Side-chain replacements in a nanobody directed at a copper-binding protein

The target was a four-helix bundle copper-binding protein from Bacillales, possibly one domain of it: MIVRACNHCYDACLKEEHVNMMLESIRLDRECADICSFLAQAIGRGTPFISELAKVCDKICESCGNECKKHDHEQCQKCAEACL

The starting nanobody, numbered sequentially along its chain, was: QVQLQESGGGLVQAGGSLRLSCAASGRTFSLLSMGWFRKAPGKEREFVAAIRLYFGRTYYADSVKGRFAFSRDNAKNTVYLQMNSLKPEDTAVYYCVAGDLKGNVRRIDEYPSYWGQGTQVTVSS

Co-folded model of the target and the binder:
């Protein structure tokens, strides 16, 4: 759910007319989607580092959500809600 | 598999306090979040409070902020909801919920998740 919301926001923002105003959201969307996907895989493998990975993932998601909510676009607001 | 067992519900007069407990057992290693939802007669189930277990950040519904406090023990197997300044509108069945998926903790009821059987809280006026 969060991975899909961040990837959708990434793609939709790249297509916006004023993409230059959205570069930080685009970057954080990629990072957030990647870390959350990795966390899911690591949990499935029984990682001994779940505490560290979950903390980093939550921090990245907080940054992504706070950046995305600055933009009025629907994909950005939905991404912010998913991340936060 | 994860099993959740609530306790601590009951009857209390308005202005009083209760402390709910939720003990998790089974494959608790994979849990990322735990929380409380409540269902009152004639109302939809609503989010009350949650915690991101490893990060430690807590979240509250606006209707309970400042009155309810979420906490947990160091083993991460039991979480608590301290409910102060209770009002008749807090009357509901309170459900403990836990998730092993990353997502919005206020919407954990929209994901595959683990649920307790519920504990009744009744606040008389």
């Amino acid at each position: 759910m969060i991975v899909r919301a961040c990837n959708h926001c990434y793609d939709a923002c790249l297509k916006e007319e004023h993409v230059n105003m959205m570069l930080e959201s685009i970057r954080l969307d990629r990072e957030c989607a990647d870390i959350c996907s990795f966390l899911a895989q690591a949990i499935g493998r029984g990682t001994p580092f779940i505490s560290e990975l979950a903390k980093v993932c939550d921090k990245i998601c907080e940054s992504c959500g706070n950046e995305c909510k600055k933009h009025d676009h629907e994909q950005c607001q939905k991404c912010a809600e998913a991340c936060l | 598999q994860v099993q959740l067992q609530e306790s601590g519900g009951g009857l209390v007069q308005a202005g009083g306090s209760l402390r709910l407990s939720c003990a998790a057992s089974g494959r608790t290693f994979s849990l990322l979040s735990m929380g409380w939802f409540r269902k009152a007669p004639g109302k939809e189930r609503e989010f009350v409070a949650a915690i991101r277990l490893y990060f430690g950040r807590t979240y509250y519904a606006d209707s309970v902020k400042g009155r309810f406090a979420f906490s947990r023990d160091n083993a991460k197997n039991t979480v608590y909801l301290q409910m102060n300044s209770l009002k008749p509108e807090d009357t509901a069945v309170y459900y403990c919920v836990a998730g092993d998926l990353k997502g919005n903790v206020r919407r954990i009821d929209e994901y595959p998740s683990y649920w307790g059987q519920g504990t009744q809280v009744t606040v008389s006026s």

All structures and binding outcomes described here were estimated by computation, and none was measured.

The model indicated that L32I+K102S greatly weakened the interface relative to the starting nanobody, which remained the baseline. In CDR1, L32 had rested against target I43. In CDR3, K102 had lain along target I2, C36, C57, D58 and C61 and formed a salt bridge with D58. The candidate could not be placed reliably on the target. Serine lacks lysine's reach and charge, a plausible cause, although isoleucine's altered branching may also have mattered.

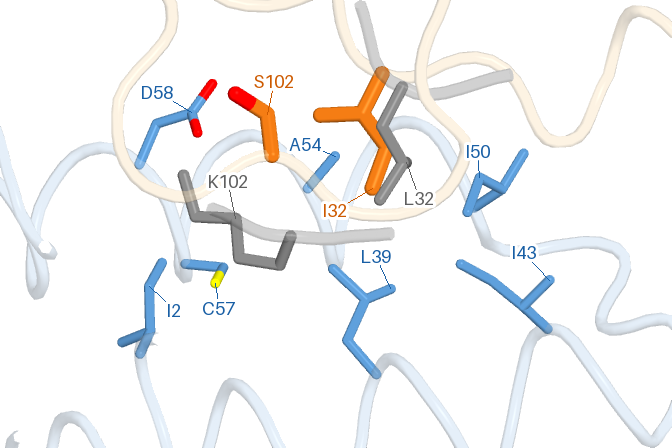
L32I+K102S is shown near target I2, I43, C57 and D58, with old side chains gray, new ones orange and target residues blue. The close-ups each come from a single predicted structure, whose polar contacts are dashed; the text counts only contacts that most of the models share.

Incorporating F55A+G103V was predicted to boost affinity, and this candidate became the baseline. Alanine at CDR2 position 55 kept the contact with target D58, suggesting that the aromatic ring was dispensable beside this acidic residue. In CDR3, G103 had only grazed target A82, whereas valine supplied a nonpolar side chain against target M1. Either replacement could have produced the gain.

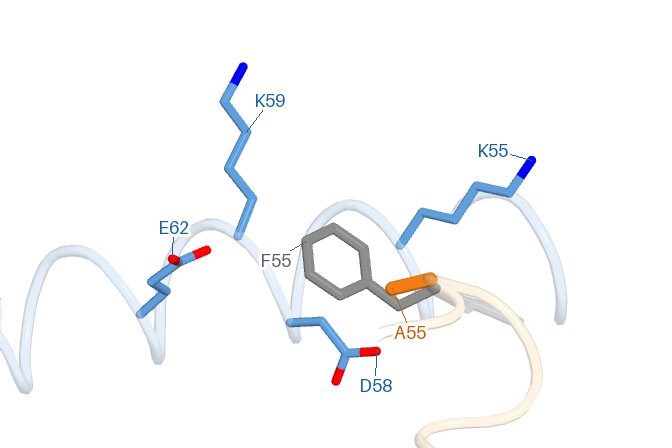
F55A is shown with target K55, D58, K59 and E62.

The binder bearing R52V+N104T was expected to engage the target far less tightly than the baseline. R52 in CDR2 had contacted target D58, while N104 in CDR3 had hydrogen-bonded to target E81, including its backbone, and touched A82. No dependable binding orientation emerged. Valine removed a positive charge near an acid, and threonine probably could not reproduce the bonding geometry of an amide.

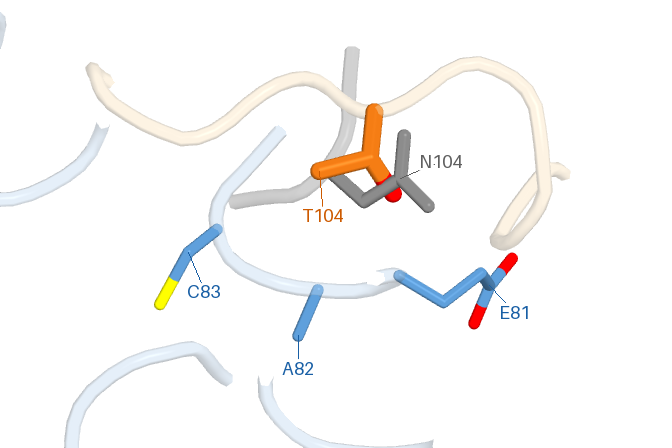
N104T is laid onto the earlier design's pose beside target E81, A82 and C83.

According to the prediction, the L101M+K102R variant bound better than the baseline, and it was carried forward. Neither residue at CDR3 position 101 touched the target consistently. Arginine at 102 retained the contact with target C57 and the D58 salt bridge, exchanged I2 and C36 for C61, and added a hydrogen bond to the C83 backbone. Its guanidinium group can serve several acceptors at once, which may have outweighed the loss of a bond between binder R106 and the backbone of target L84.

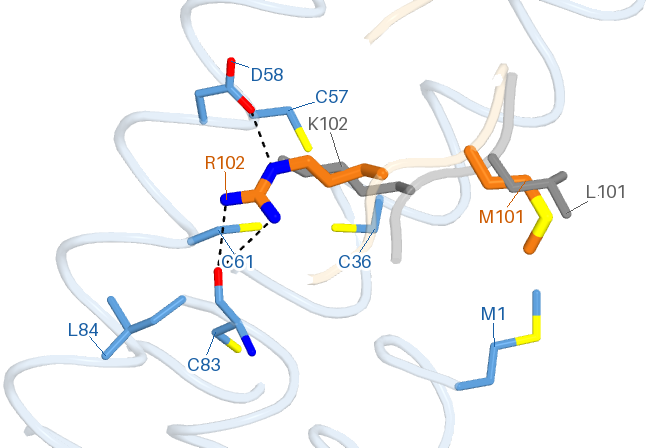
L101M+K102R is shown with target C57, D58, C61 and C83.

In the model, R27K+R102F left the strength of the interface essentially intact, and the baseline was retained. CDR1 position 27 lost only a glancing contact with target I43. Phenylalanine at 102 gave up arginine's polar bonds but lay against target I2, C36, L39, C57, D58 and C61. Binder R57 now paired with D58, and N104 and R106 gained hydrogen bonds, while F29 left target G46. Broader nonpolar contact and these neighboring bonds apparently compensated for the missing charge.

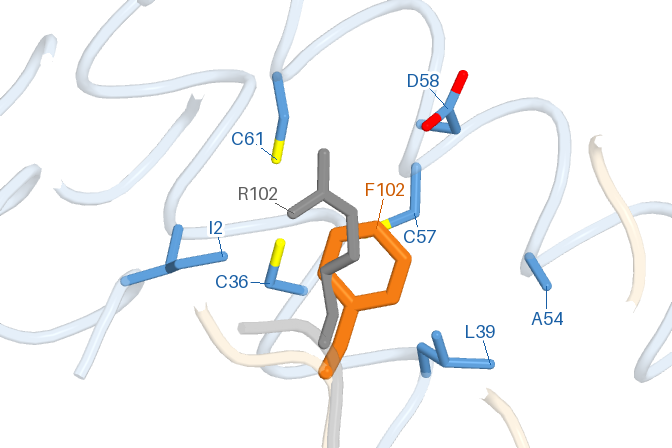
R102F is shown with target I2, C36, L39, C57, D58 and C61.

Introducing R27Y+L32R was predicted to reduce affinity sharply, and the candidate was set aside without a credible bound arrangement. R27 had been marginal to the interface, but L32 had sat against target I43 and I50. Placing a charged side chain on these aliphatic residues, which offer nothing to replace its hydration, was the likelier cause.

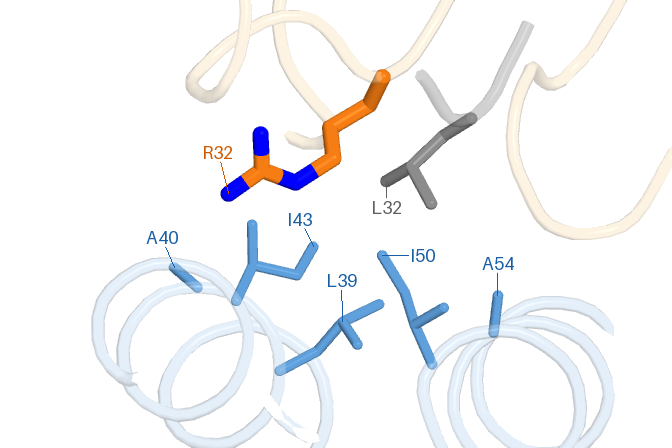
L32R is shown with target L39, I43 and I50.

The binder carrying S30H+L32D engaged the target less tightly than the baseline in the prediction. CDR1 position 30 remained peripheral, brushing target I43 and G44 instead of I43 and I50. Aspartate lost leucine's contacts with both isoleucines, as might be expected of a short, charged group. The binder shifted, gaining contacts through A55 and R102 but separating Y54 from target S51 and A54 and breaking the salt bridge between R57 and target E62.

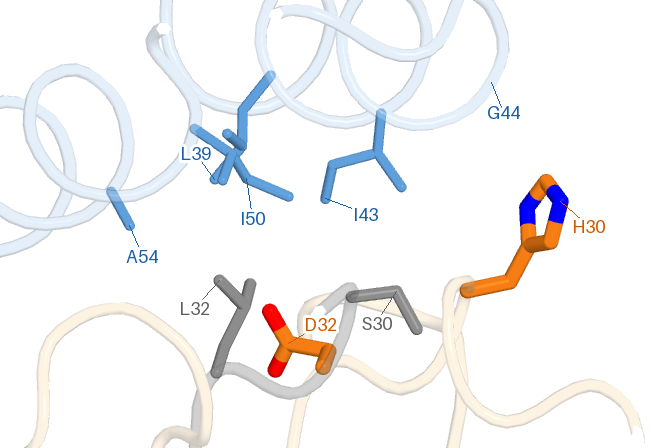
S30H+L32D is shown with target I43, G44 and I50.

The L32K+Y54H variant was predicted to bind far worse than the baseline. L32 had covered target I43 and I50, and Y54 in CDR2 had adjoined it on I50, S51 and A54. The candidate's position on the target was too uncertain to assign contacts. Lysine again brought charge to a nonpolar patch, though the effect of histidine could not be separated here.

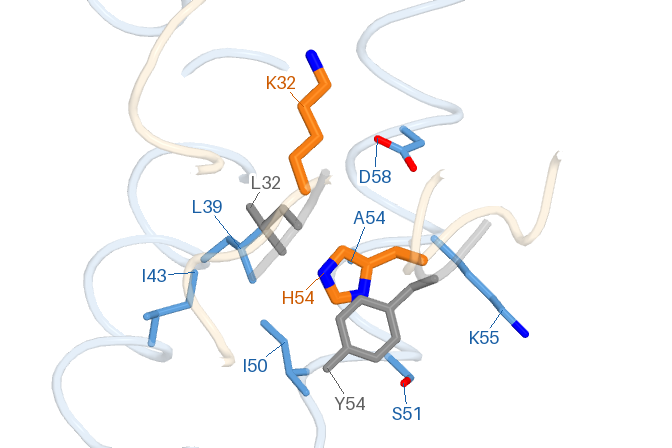
L32K+Y54H is shown with target I43, I50, S51 and A54.

The model indicated that L32M+R52H severely weakened the interface, leaving no trustworthy pose. Methionine preserved the nonpolar character facing target I43 and I50, but with a longer, more flexible shape. R52 had made only faint contact with target D58 and L84 in this baseline. If it contributed to the loss, the reason may have been histidine's shorter reach and largely absent charge near D58.

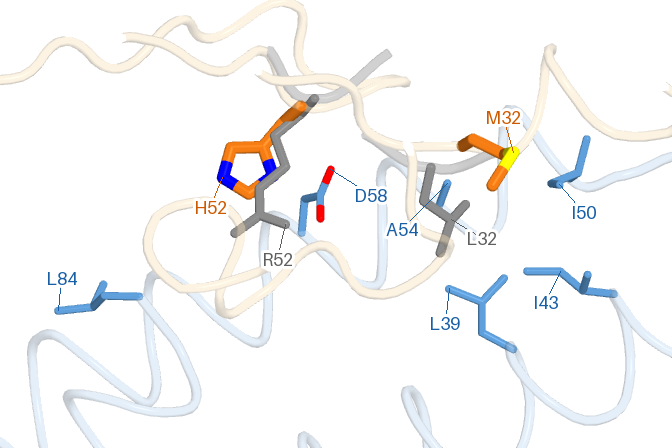
L32M+R52H is laid onto the earlier design's pose beside target I43, I50, D58 and L84.

Incorporating A55H+M101F was expected to lower affinity greatly. Histidine touched target D58 as alanine had, and phenylalanine reached target L39, C57 and D58, where methionine had made no lasting contact. Only the contact of binder F29 with target G46 disappeared, so the contacts did not explain the result. Added bulk may have crowded the surroundings of D58.

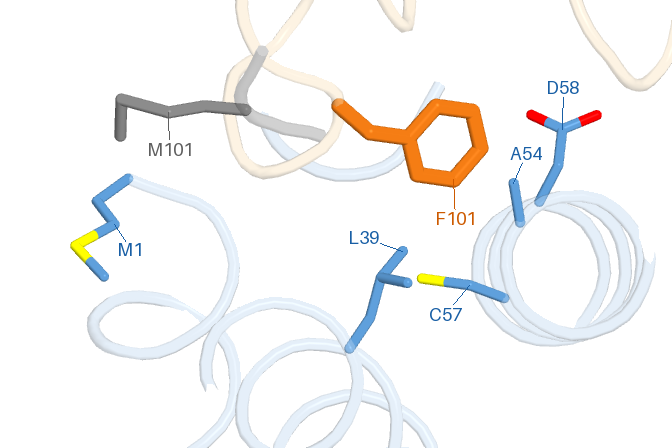
M101F is shown with target L39, C57 and D58.

The binder bearing Y54H+T58I was predicted to engage the target more tightly than the baseline and took its place. Histidine kept tyrosine's contacts with target S51 and A54 but not I50, while binder position 58 in CDR2 made no stable contact before or after. N104 gained a hydrogen bond to target E81, and F29 left G46. The smaller ring may have seated better against these small residues, though T58I could have acted indirectly. The result also implicated L32K in the earlier loss with L32K+Y54H.

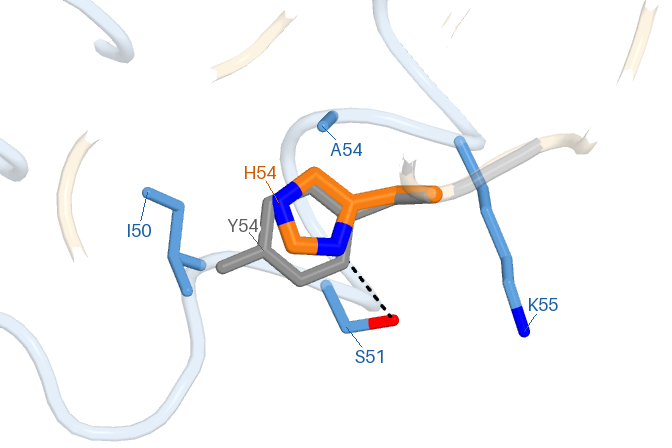
Y54H is shown with target I50, S51, A54 and K55.

According to the prediction, the F29N+R102K variant bound worse than the new baseline. CDR1 position 29 merely skimmed target I50 in either form. Lysine preserved the contacts with target I2, C57 and C61 and the D58 salt bridge, but lost the C83 backbone bond. Binder R52 and N104 also released target L84 and R107 no longer rested on E81, although R106 gained a bond to L84. Arginine thus seemed better than lysine at holding the target's C-terminal end.

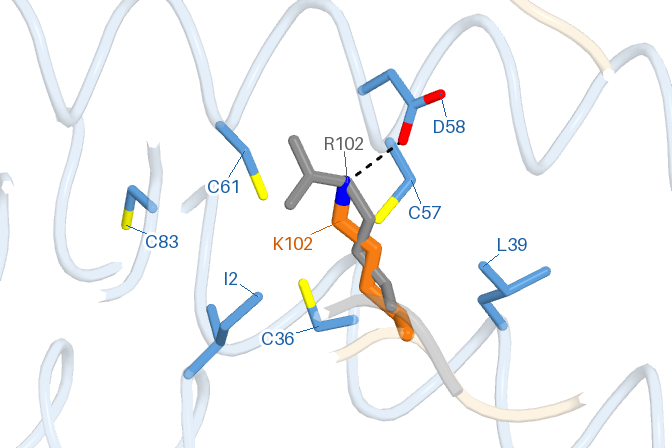
R102K is shown with target I2, C57, D58, C61 and C83.

In the model, R57K+V103L left the interface about as strong as before, so the baseline stood. Lysine at CDR2 position 57 maintained the salt bridge to target E62, suggesting that either cation would serve. Leucine, like valine, made only slight contact near target A82, and binder R102 picked up target C36 without evident benefit.

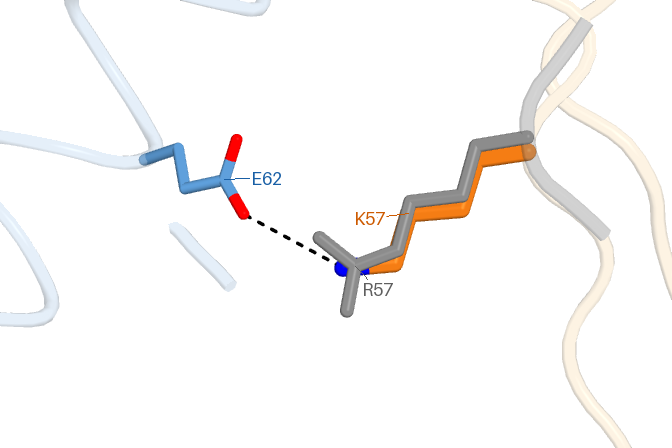
R57K is shown with target E62.

Introducing F29S+I108M was not expected to alter affinity appreciably, and it was not adopted. Serine grazed target I50 much as phenylalanine had, and CDR3 position 108 stayed out of regular contact. This tolerance for a small polar residue at 29 pointed to R102K as the likelier source of the loss with F29N+R102K.

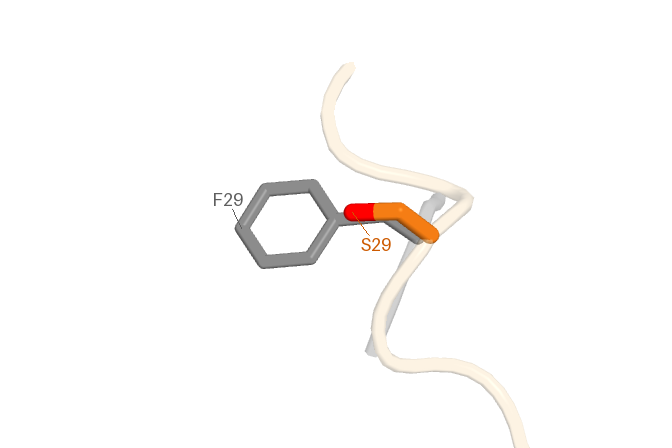
F29S is shown with no target residue close enough to be drawn.

The binder carrying R27T+H54K was predicted to engage the target less tightly than the baseline. Position 27 had no persistent contact in either form. Lysine retained target S51 and A54 and added I50, so lost contacts could not account for the decline. A flexible cation may suit this uncharged patch, next to target K55, less well than a ring.

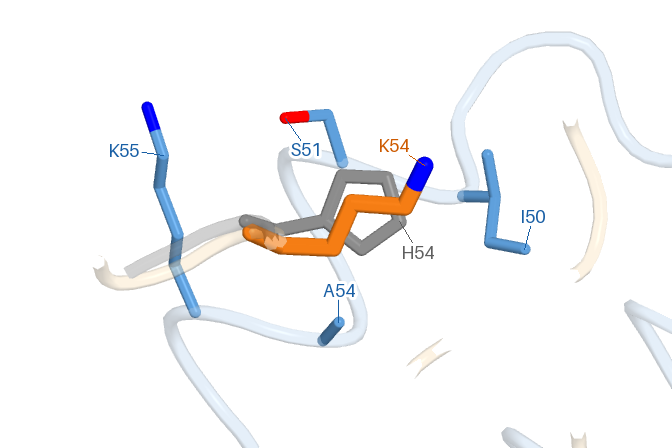
H54K is shown with target I50, S51, A54 and K55.

The R52N+N104Y variant bound far worse than the baseline in the prediction and had no well-defined pose. R52 had contacted target D58 and hydrogen-bonded to the L84 backbone, while N104 had bonded to E81 and rested on L84. Asparagine was probably too short to stand in for arginine, and tyrosine too large for the space beside E81.

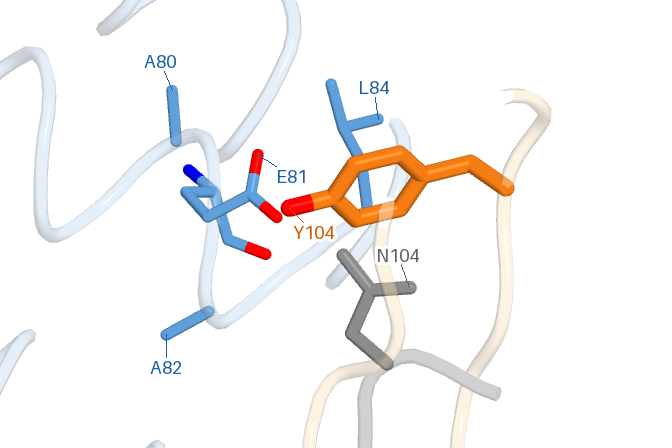
N104Y is laid onto the earlier design's pose beside target E81, A82 and L84.

The model indicated that L32T+N104Q weakened the interface drastically, and no convincing complex formed. Threonine offered less nonpolar surface to target I43 and I50 than leucine had. Glutamine kept the amide but extended it by one carbon, which could have misaligned the hydrogen bonds to target E81. Either change might have sufficed.

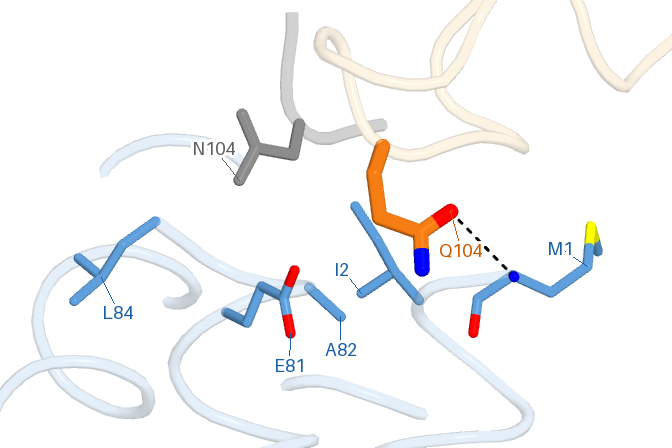
N104Q is shown with target E81, A82 and L84.

Incorporating G99A+I108M was predicted to leave affinity about the same, and the baseline was kept. Neither CDR3 position held a regular contact with the target before or after. Binder H54 gained target I50 and R102 gained C36, but these additions apparently counted for little.

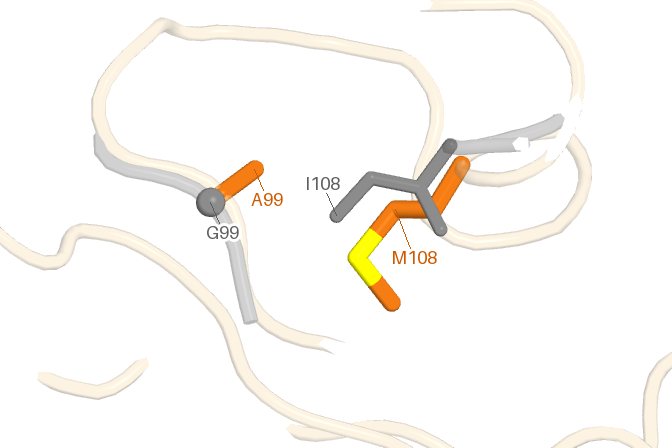
G99A+I108M is shown with no target residue close enough to be drawn.

The best design overall therefore carried Y54H+F55A+T58I+L101M+K102R+G103V, and it was predicted to bind far better than the starting nanobody, with a confidently modelled interface.

Its sequence was: QVQLQESGGGLVQAGGSLRLSCAASGRTFSLLSMGWFRKAPGKEREFVAAIRLHAGRIYYADSVKGRFAFSRDNAKNTVYLQMNSLKPEDTAVYYCVAGDMRVNVRRIDEYPSYWGQGTQVTVSS

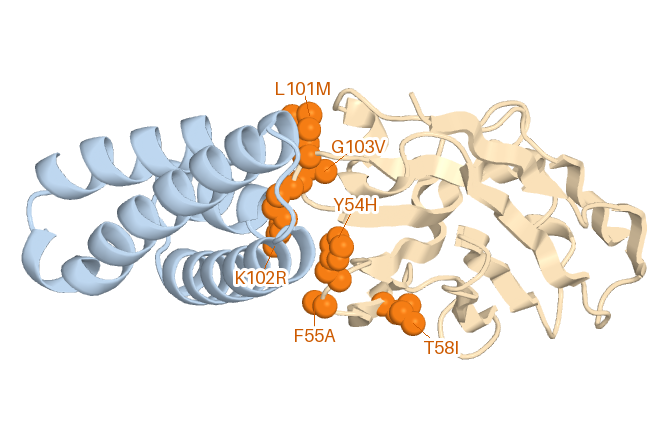
The final complex is shown with the target pale blue, the binder pale orange and side chains that differ from the start as orange spheres.

Taken together, the predictions favored leucine at binder position 32 against target I43 and I50, arginine at 52 toward D58 and L84, and asparagine at 104 beside E81. Every candidate that altered one of these lost predicted affinity, even with conservative replacements, although each carried a second change. Position 102 called for a large side chain over target I2, C57 and C61, either arginine bonding to D58 and C83 or phenylalanine making wider nonpolar contact. Lysine appeared less suitable there, and serine accompanied a large loss.

Around this core, the predictions favored a ring such as histidine at 54 against target S51 and A54, and accepted either arginine or lysine at 57 opposite E62. Binder R107 paired with target E81 and Y111 rested on M1, but neither was varied, while positions 29 and 108 tolerated the changes in F29S+I108M. The features to avoid were charge at 32 or 54, shorter side chains at 52, a displaced or missing amide at 104, and added bulk at 55 and 101 together.